# A nanobody against a DUF305 domain-containing protein

The binder covers a mostly helical surface on a DUF305 domain-containing protein from Alphaproteobacteria, where arginines and glutamates lie among leucine, isoleucine, alanine and glutamine side chains. All structures and binding effects described here come from calculation, not experiment.

Target sequence: MATHTFDPDNPHAAPGNAAAAGSATVPPASGAALAEYQAAMDTMHSPMVAGFQDPDPDVAFVRSMIPHHQGAIDMARIQLKYGTDPENRALAQHIIAEQELEIRQMEQWLKTHGAAAGDGS

Starting nanobody sequence: DVQLVESGGGLVQPGGSLRLSCAYSGSISSFDFVDWYRQAPGKERELVAGIYRLESEYADSTNYADSVKGRFTISRDSAKNTVYLQMNSLKPEDTAVYYCNANVFRRRRLYAYWGQGTQVTVSS

Structure prediction before any mutation:
Amino acid sequence: MATHTFDPDNPHAAPGNAAAAGSATVPPASGAALAEYQAAMDTMHSPMVAGFQDPDPDVAFVRSMIPHHQGAIDMARIQLKYGTDPENRALAQHIIAEQELEIRQMEQWLKTHGAAAGDGS
Amino acid sequence: DVQLVESGGGLVQPGGSLRLSCAYSGSISSFDFVDWYRQAPGKERELVAGIYRLESEYADSTNYADSVKGRFTISRDSAKNTVYLQMNSLKPEDTAVYYCNANVFRRRRLYAYWGQGTQVTVSS
């Protein structure tokens, strides 16, 4: 799937090429960020759904929230890649640091309650 | 406490090079996130480059404004707690005050530090 969008994160760049719709394979600069956000969403979806399936609600919360937090970190990294606004960059940096800490806490909780953080989904 | 020291600005001819440094010392052991910004007179401050490392990764992640890609390189010397901005192929439009923003995550809060700025002037 291809999209044609203007890149708001790089106002000095020319718009991406005008490749044919639906076959446009080189997105505009803003289309590159969109593609990365879509990929981040796709990546976290399956592990989250697997985590929801755990019959223990405490385990289900932790197992689904770890991939959710990783997805949020991935999206914040996209902001750091394309974004230029200092306030939003600081927000993205805070999201990365805070959610890495929360992932470590959730992984430790799984260990202390006899469950693996990793491939156990 | 924490001291953030910027250096390396100056006057250079078009096509020349400069290397900016952003170093810290004091009670903080490392920067988590370092960005270089620049501001020309009468213009808004704009991002130039950034560098960070996730705790889960072995290598730094970097990003650049399109206007400087291929000409500027941001790097880190972890042993010296210093981040560098190597600026090659300088152009008159690179003339600005360059600011280092170094952010540290501690006690579940992000603490921001800004340098005083260093002037880079590219003119013949």

Residues are numbered sequentially along each chain, without an antibody numbering scheme. Each design is compared with the parent sequence, meaning the best one so far.

## CDR2 and CDR1 over the arginines

Binder Y52, in CDR2, hydrogen-bonds to target R77 and lies against R77 and L80. What does Y52E do?

Prediction: The design ranks far worse, and no reliable binding mode emerges. Glutamate could in principle pair with arginine, but it probably cannot supply the reach and broad surface of the tyrosine ring.

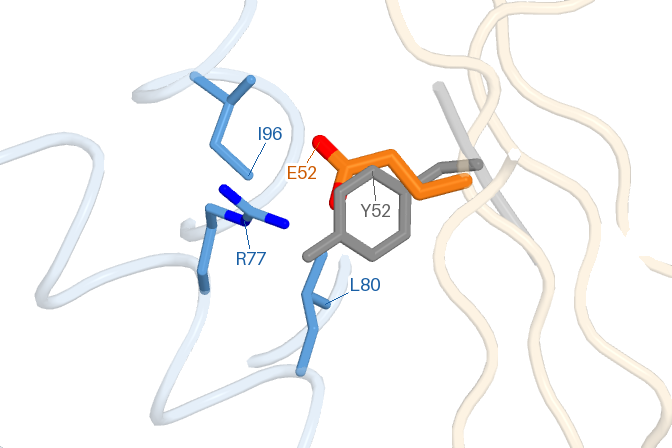
Y52E laid onto the parent's pose near R77, L80 and I96, with the old side chain gray, the new one orange and target residues blue. Throughout, dashed lines are the polar contacts of just the one model drawn; the description keeps to bonds found in a majority of the models.

Binder E55, also in CDR2, forms a salt bridge with target R104 and a backbone hydrogen bond to E100. What follows from reversing its charge with E55R?

Prediction: The ranking is essentially unchanged, and the parent stays. R55 keeps the backbone bond and rests against E100, while bringing a like charge near R104. The salt bridge seems dispensable, or the new contact offsets its loss.

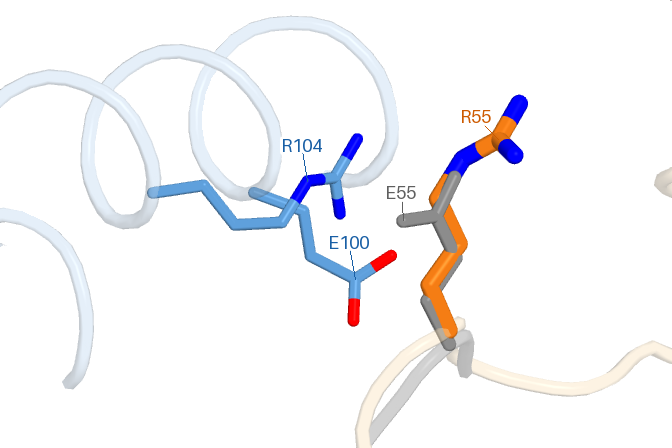
E55R beside target E100 and R104.

In CDR1, binder D35 makes a salt bridge with target R89 and a hydrogen bond to Q93. How does D35W fare?

Prediction: Predicted affinity decreases sharply, leaving the complex without a dependable pose. Tryptophan removes the charge that complements R89, and its bulk may crowd this polar site.

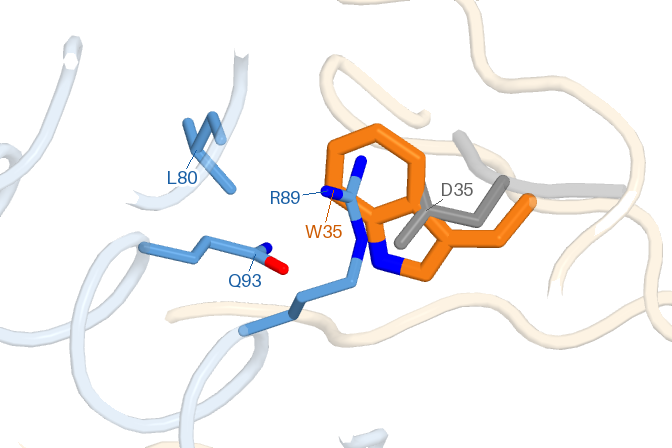
D35W with target L80, R89 and Q93.

Binder L54, in CDR2, touches target R77 and E100, while Y52 contacts R77 and L80. What happens when Y52F and L54R come together?

Prediction: This pair ranks far worse, with no trustworthy placement on the target. Phenylalanine lacks the hydroxyl for bonding to R77, and the new arginine could repel that same residue. Either replacement, or both, may be responsible.

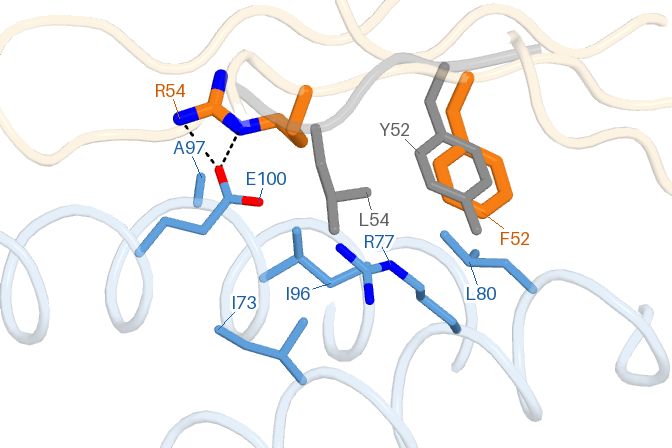
Y52F and L54R among target I73, R77, L80, I96, A97 and E100.

## CDR3 and the CDR2 leucine

Binder R108, in CDR3, forms salt bridges with target E98 and E102 and leans on L101. R108K retains the positive charge, so how does it compare?

Prediction: The design ranks far below the parent, and its docking is uncertain. Charge alone appears insufficient. Arginine's longer side chain and forked guanidinium group can probably span the glutamates in a way lysine cannot.

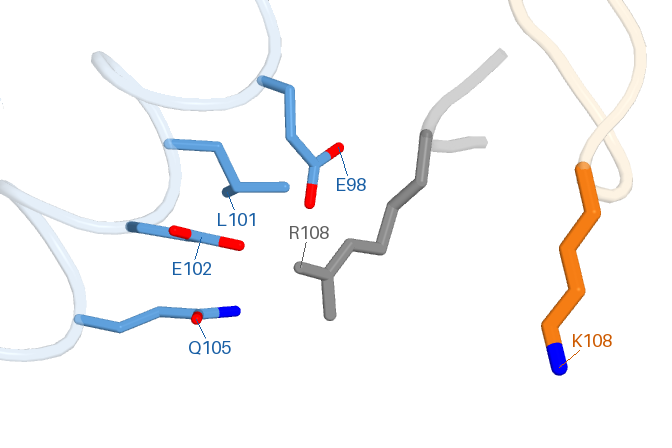
R108K laid onto the parent's pose, near target E98, L101, E102 and Q105.

Back in CDR2, what is the effect of L54A, which shortens the binder side chain lying against target R77 and E100?

Prediction: A large decrease in predicted affinity follows, with no well-defined complex. Charged residues have nonpolar stems, and leucine likely fills space against them that alanine leaves empty.

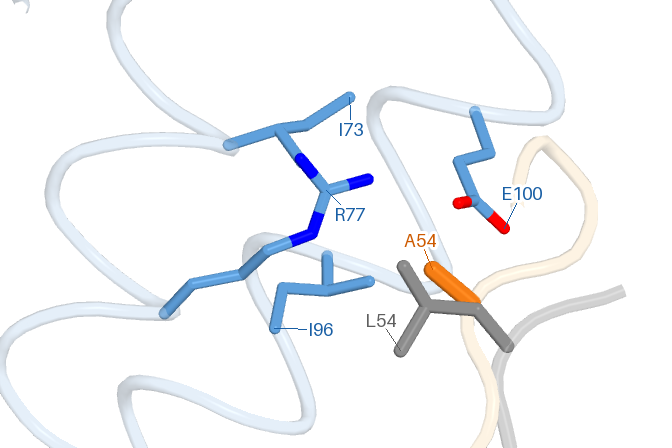
L54A with target I73, R77, I96 and E100.

Binder F105, in CDR3, sits against target H94, A97, E98 and L101. What comes of F105L?

Prediction: It ranks far worse, and the binder finds no convincing position. Leucine is still hydrophobic, so the loss suggests that this patch needs the size or flat shape of the ring.

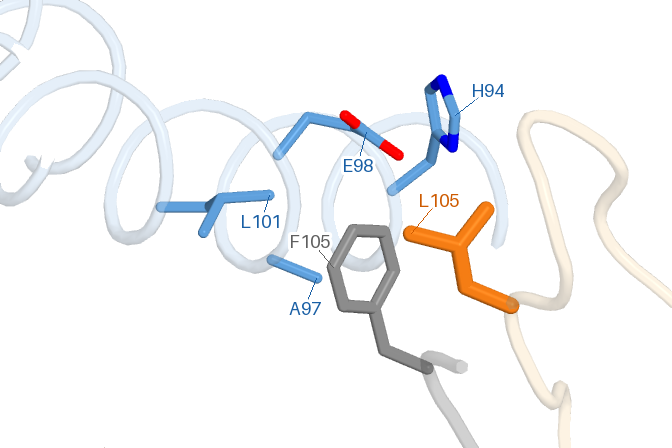
F105L facing target H94, A97, E98 and L101.

## CDR2 along R104, E100 and R77

The parent is still the starting nanobody, whose E55 pairs with target R104 and makes a backbone bond to E100. Binder Y58 has no persistent contact with the target. What do E55Y and Y58P do together?

Prediction: Predicted affinity increases, and this design becomes the parent sequence. Y55 preserves the backbone bond and lies against E100 and R104, while P58 likewise makes no lasting contact. Elsewhere, binder F33, Y37 and L47 lose touch with target L80, P86 and T84, respectively. The ring may cover the stems of E100 and R104, and proline may stiffen the loop, but this design cannot separate their contributions.

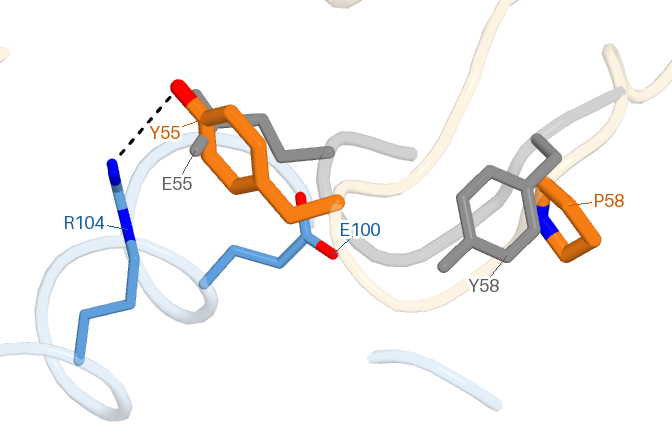
E55Y and Y58P, with target E100 and R104.

Binder Y55 now rests against target E100 and R104. With P58 in place, where does Y55R rank?

Prediction: It ranks worse, so tyrosine stays. R55 retains the backbone bond to E100 and touches R104, but puts like charges close together, and binder F105 loses contact with target L101. Since arginine earlier matched glutamate, the loss of the ring may matter more than the repulsion.

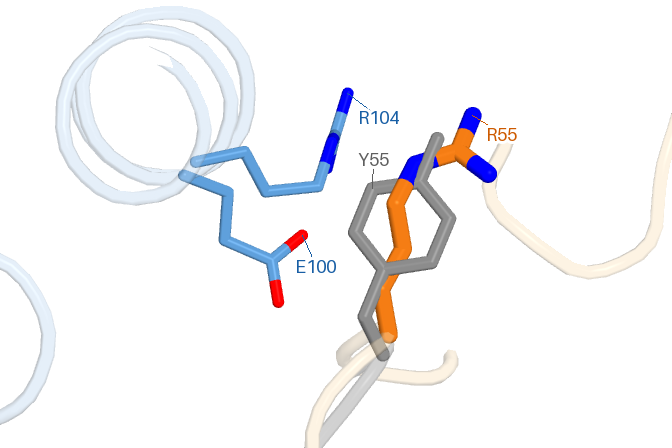
Y55R next to target E100 and R104.

Binder Y52 hydrogen-bonds to target R77 and touches L80. How does the new parent respond to Y52D?

Prediction: The design ranks much worse and lacks a credible pose. As with glutamate, a negative charge seems a poor substitute for a ring that can reach both R77 and L80.

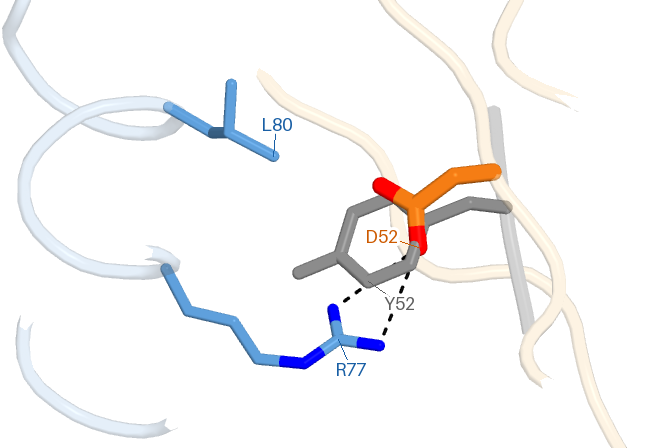
Y52D near target R77 and L80.

What about Y55F, which removes the hydroxyl from the binder ring lying against target E100 and R104?

Prediction: The ranking holds about level, and the parent keeps Y55. F55 makes the same contacts, binder S56 gains a backbone hydrogen bond to E100, and binder F105 slips away from target L101. The hydroxyl apparently adds little, which points to the ring as the useful feature.

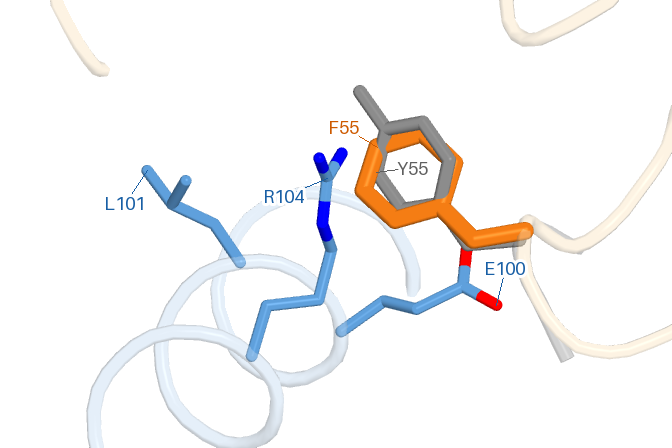
Y55F beside target E100, L101 and R104, with the old binder laid onto the new pose.

## Across the three loops

Binder D35 engages target R89 and Q93, and binder L54 touches R77 and E100. What results from combining D35R and L54Q?

Prediction: Predicted affinity decreases steeply, with no reliable arrangement of the chains. R35 would bring a positive charge toward R89, while Q54 makes a nonpolar contact polar. Both are plausible causes, and neither is isolated.

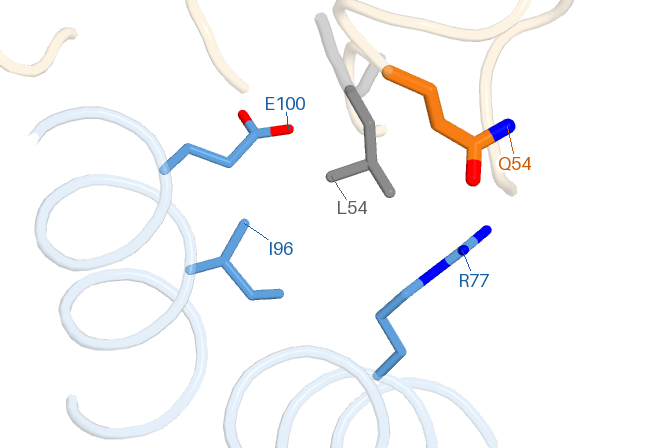
L54Q laid onto the parent's pose, near target R77, I96 and E100.

Binder L54 and Y55 both touch target E100, with R77 on the leucine's side and R104 on the tyrosine's. How do L54N and Y55W fare together?

Prediction: The pair ranks far worse, and its pose is unresolved. Losing leucine could be enough, given the alanine result, so this says little about tryptophan at position 55.

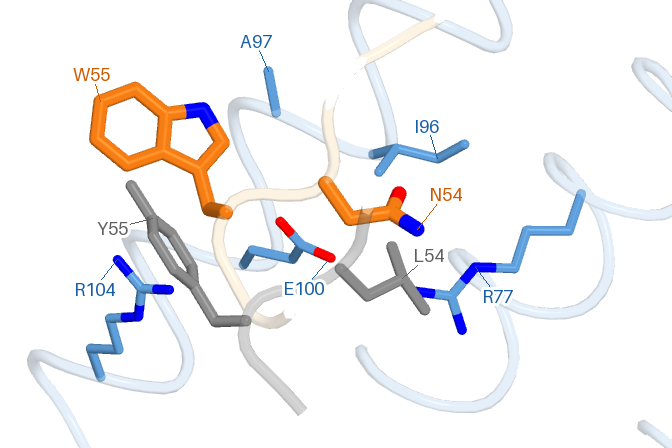
L54N and Y55W among target R77, I96, A97, E100 and R104.

In CDR3, binder N103 hydrogen-bonds to target Q93. What does N103K change?

Prediction: The design ranks better and takes over as the parent sequence. K103 keeps a hydrogen bond to Q93 and also lies against it, while binder D35 gains close contact with target R89. The longer side chain probably adds contact surface without giving up the polar interaction.

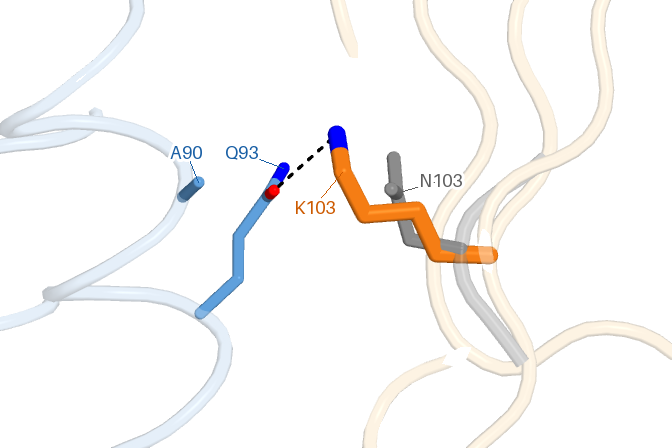
N103K with target A90 and Q93.

In this parent, binder L54 meets target R77 and E100, and binder F105 meets A97, E98 and L101. What is the outcome of L54Y with F105I?

Prediction: It ranks far worse, and no binding mode can be trusted. Tyrosine may be too large for the leucine's space, and isoleucine, like leucine before it, may not cover the patch under F105. The blame cannot be divided between them.

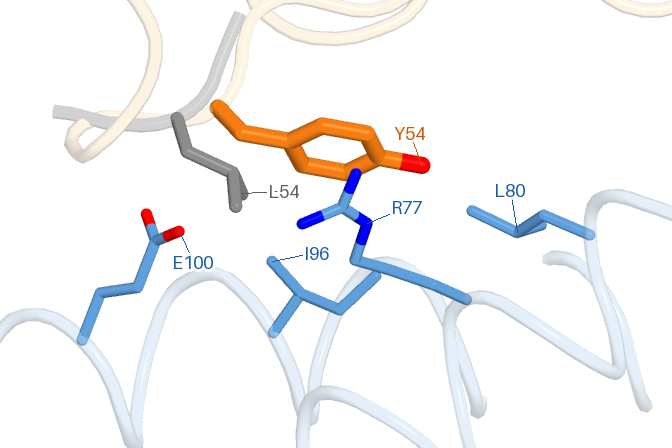
L54Y near target R77, L80, I96 and E100.

## The whole interface

The best design overall carries E55Y, Y58P and N103K. It ranks far better than the starting nanobody, and its interface is predicted with confidence.

Final sequence: DVQLVESGGGLVQPGGSLRLSCAYSGSISSFDFVDWYRQAPGKERELVAGIYRLYSEPADSTNYADSVKGRFTISRDSAKNTVYLQMNSLKPEDTAVYYCNAKVFRRRRLYAYWGQGTQVTVSS

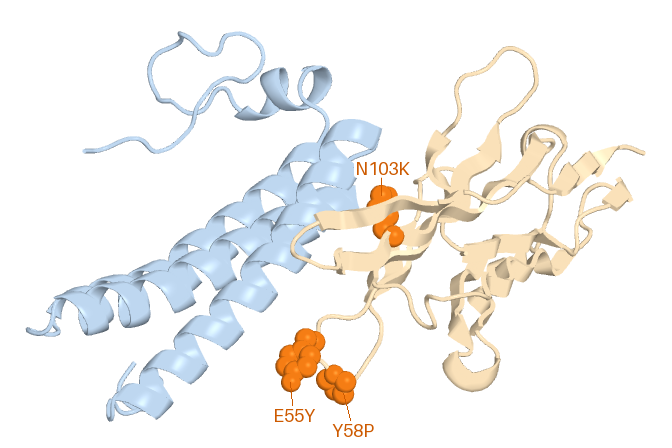
The final complex, with the target pale blue, the binder pale orange and the side chains that differ from the start as orange spheres.

Around target R77, L80 and E100, the predictions favor tyrosine at binder position 52 and leucine at 54, with binder E57 and S61 making further polar contacts to R77. Beside R104, they favor tyrosine or phenylalanine at 55 over a charged residue. P58 accompanies that ring, but its own value is untested.

At target R89 and Q93, they favor aspartate at binder position 35 and lysine over asparagine at 103, with binder F33 and L110 also resting against Q93. Farther along the helix, they favor phenylalanine at 105 against A97, E98 and L101, and arginine at 108 to bridge E98 and E102.

The predictions argue against acids at 52, bulk at 35 and shortening 54, and every design that replaces L54 ranks far worse. Even the conservative F105L and R108K are costly in the models, which suggests that this surface needs the right side-chain shape and reach as well as the right charge.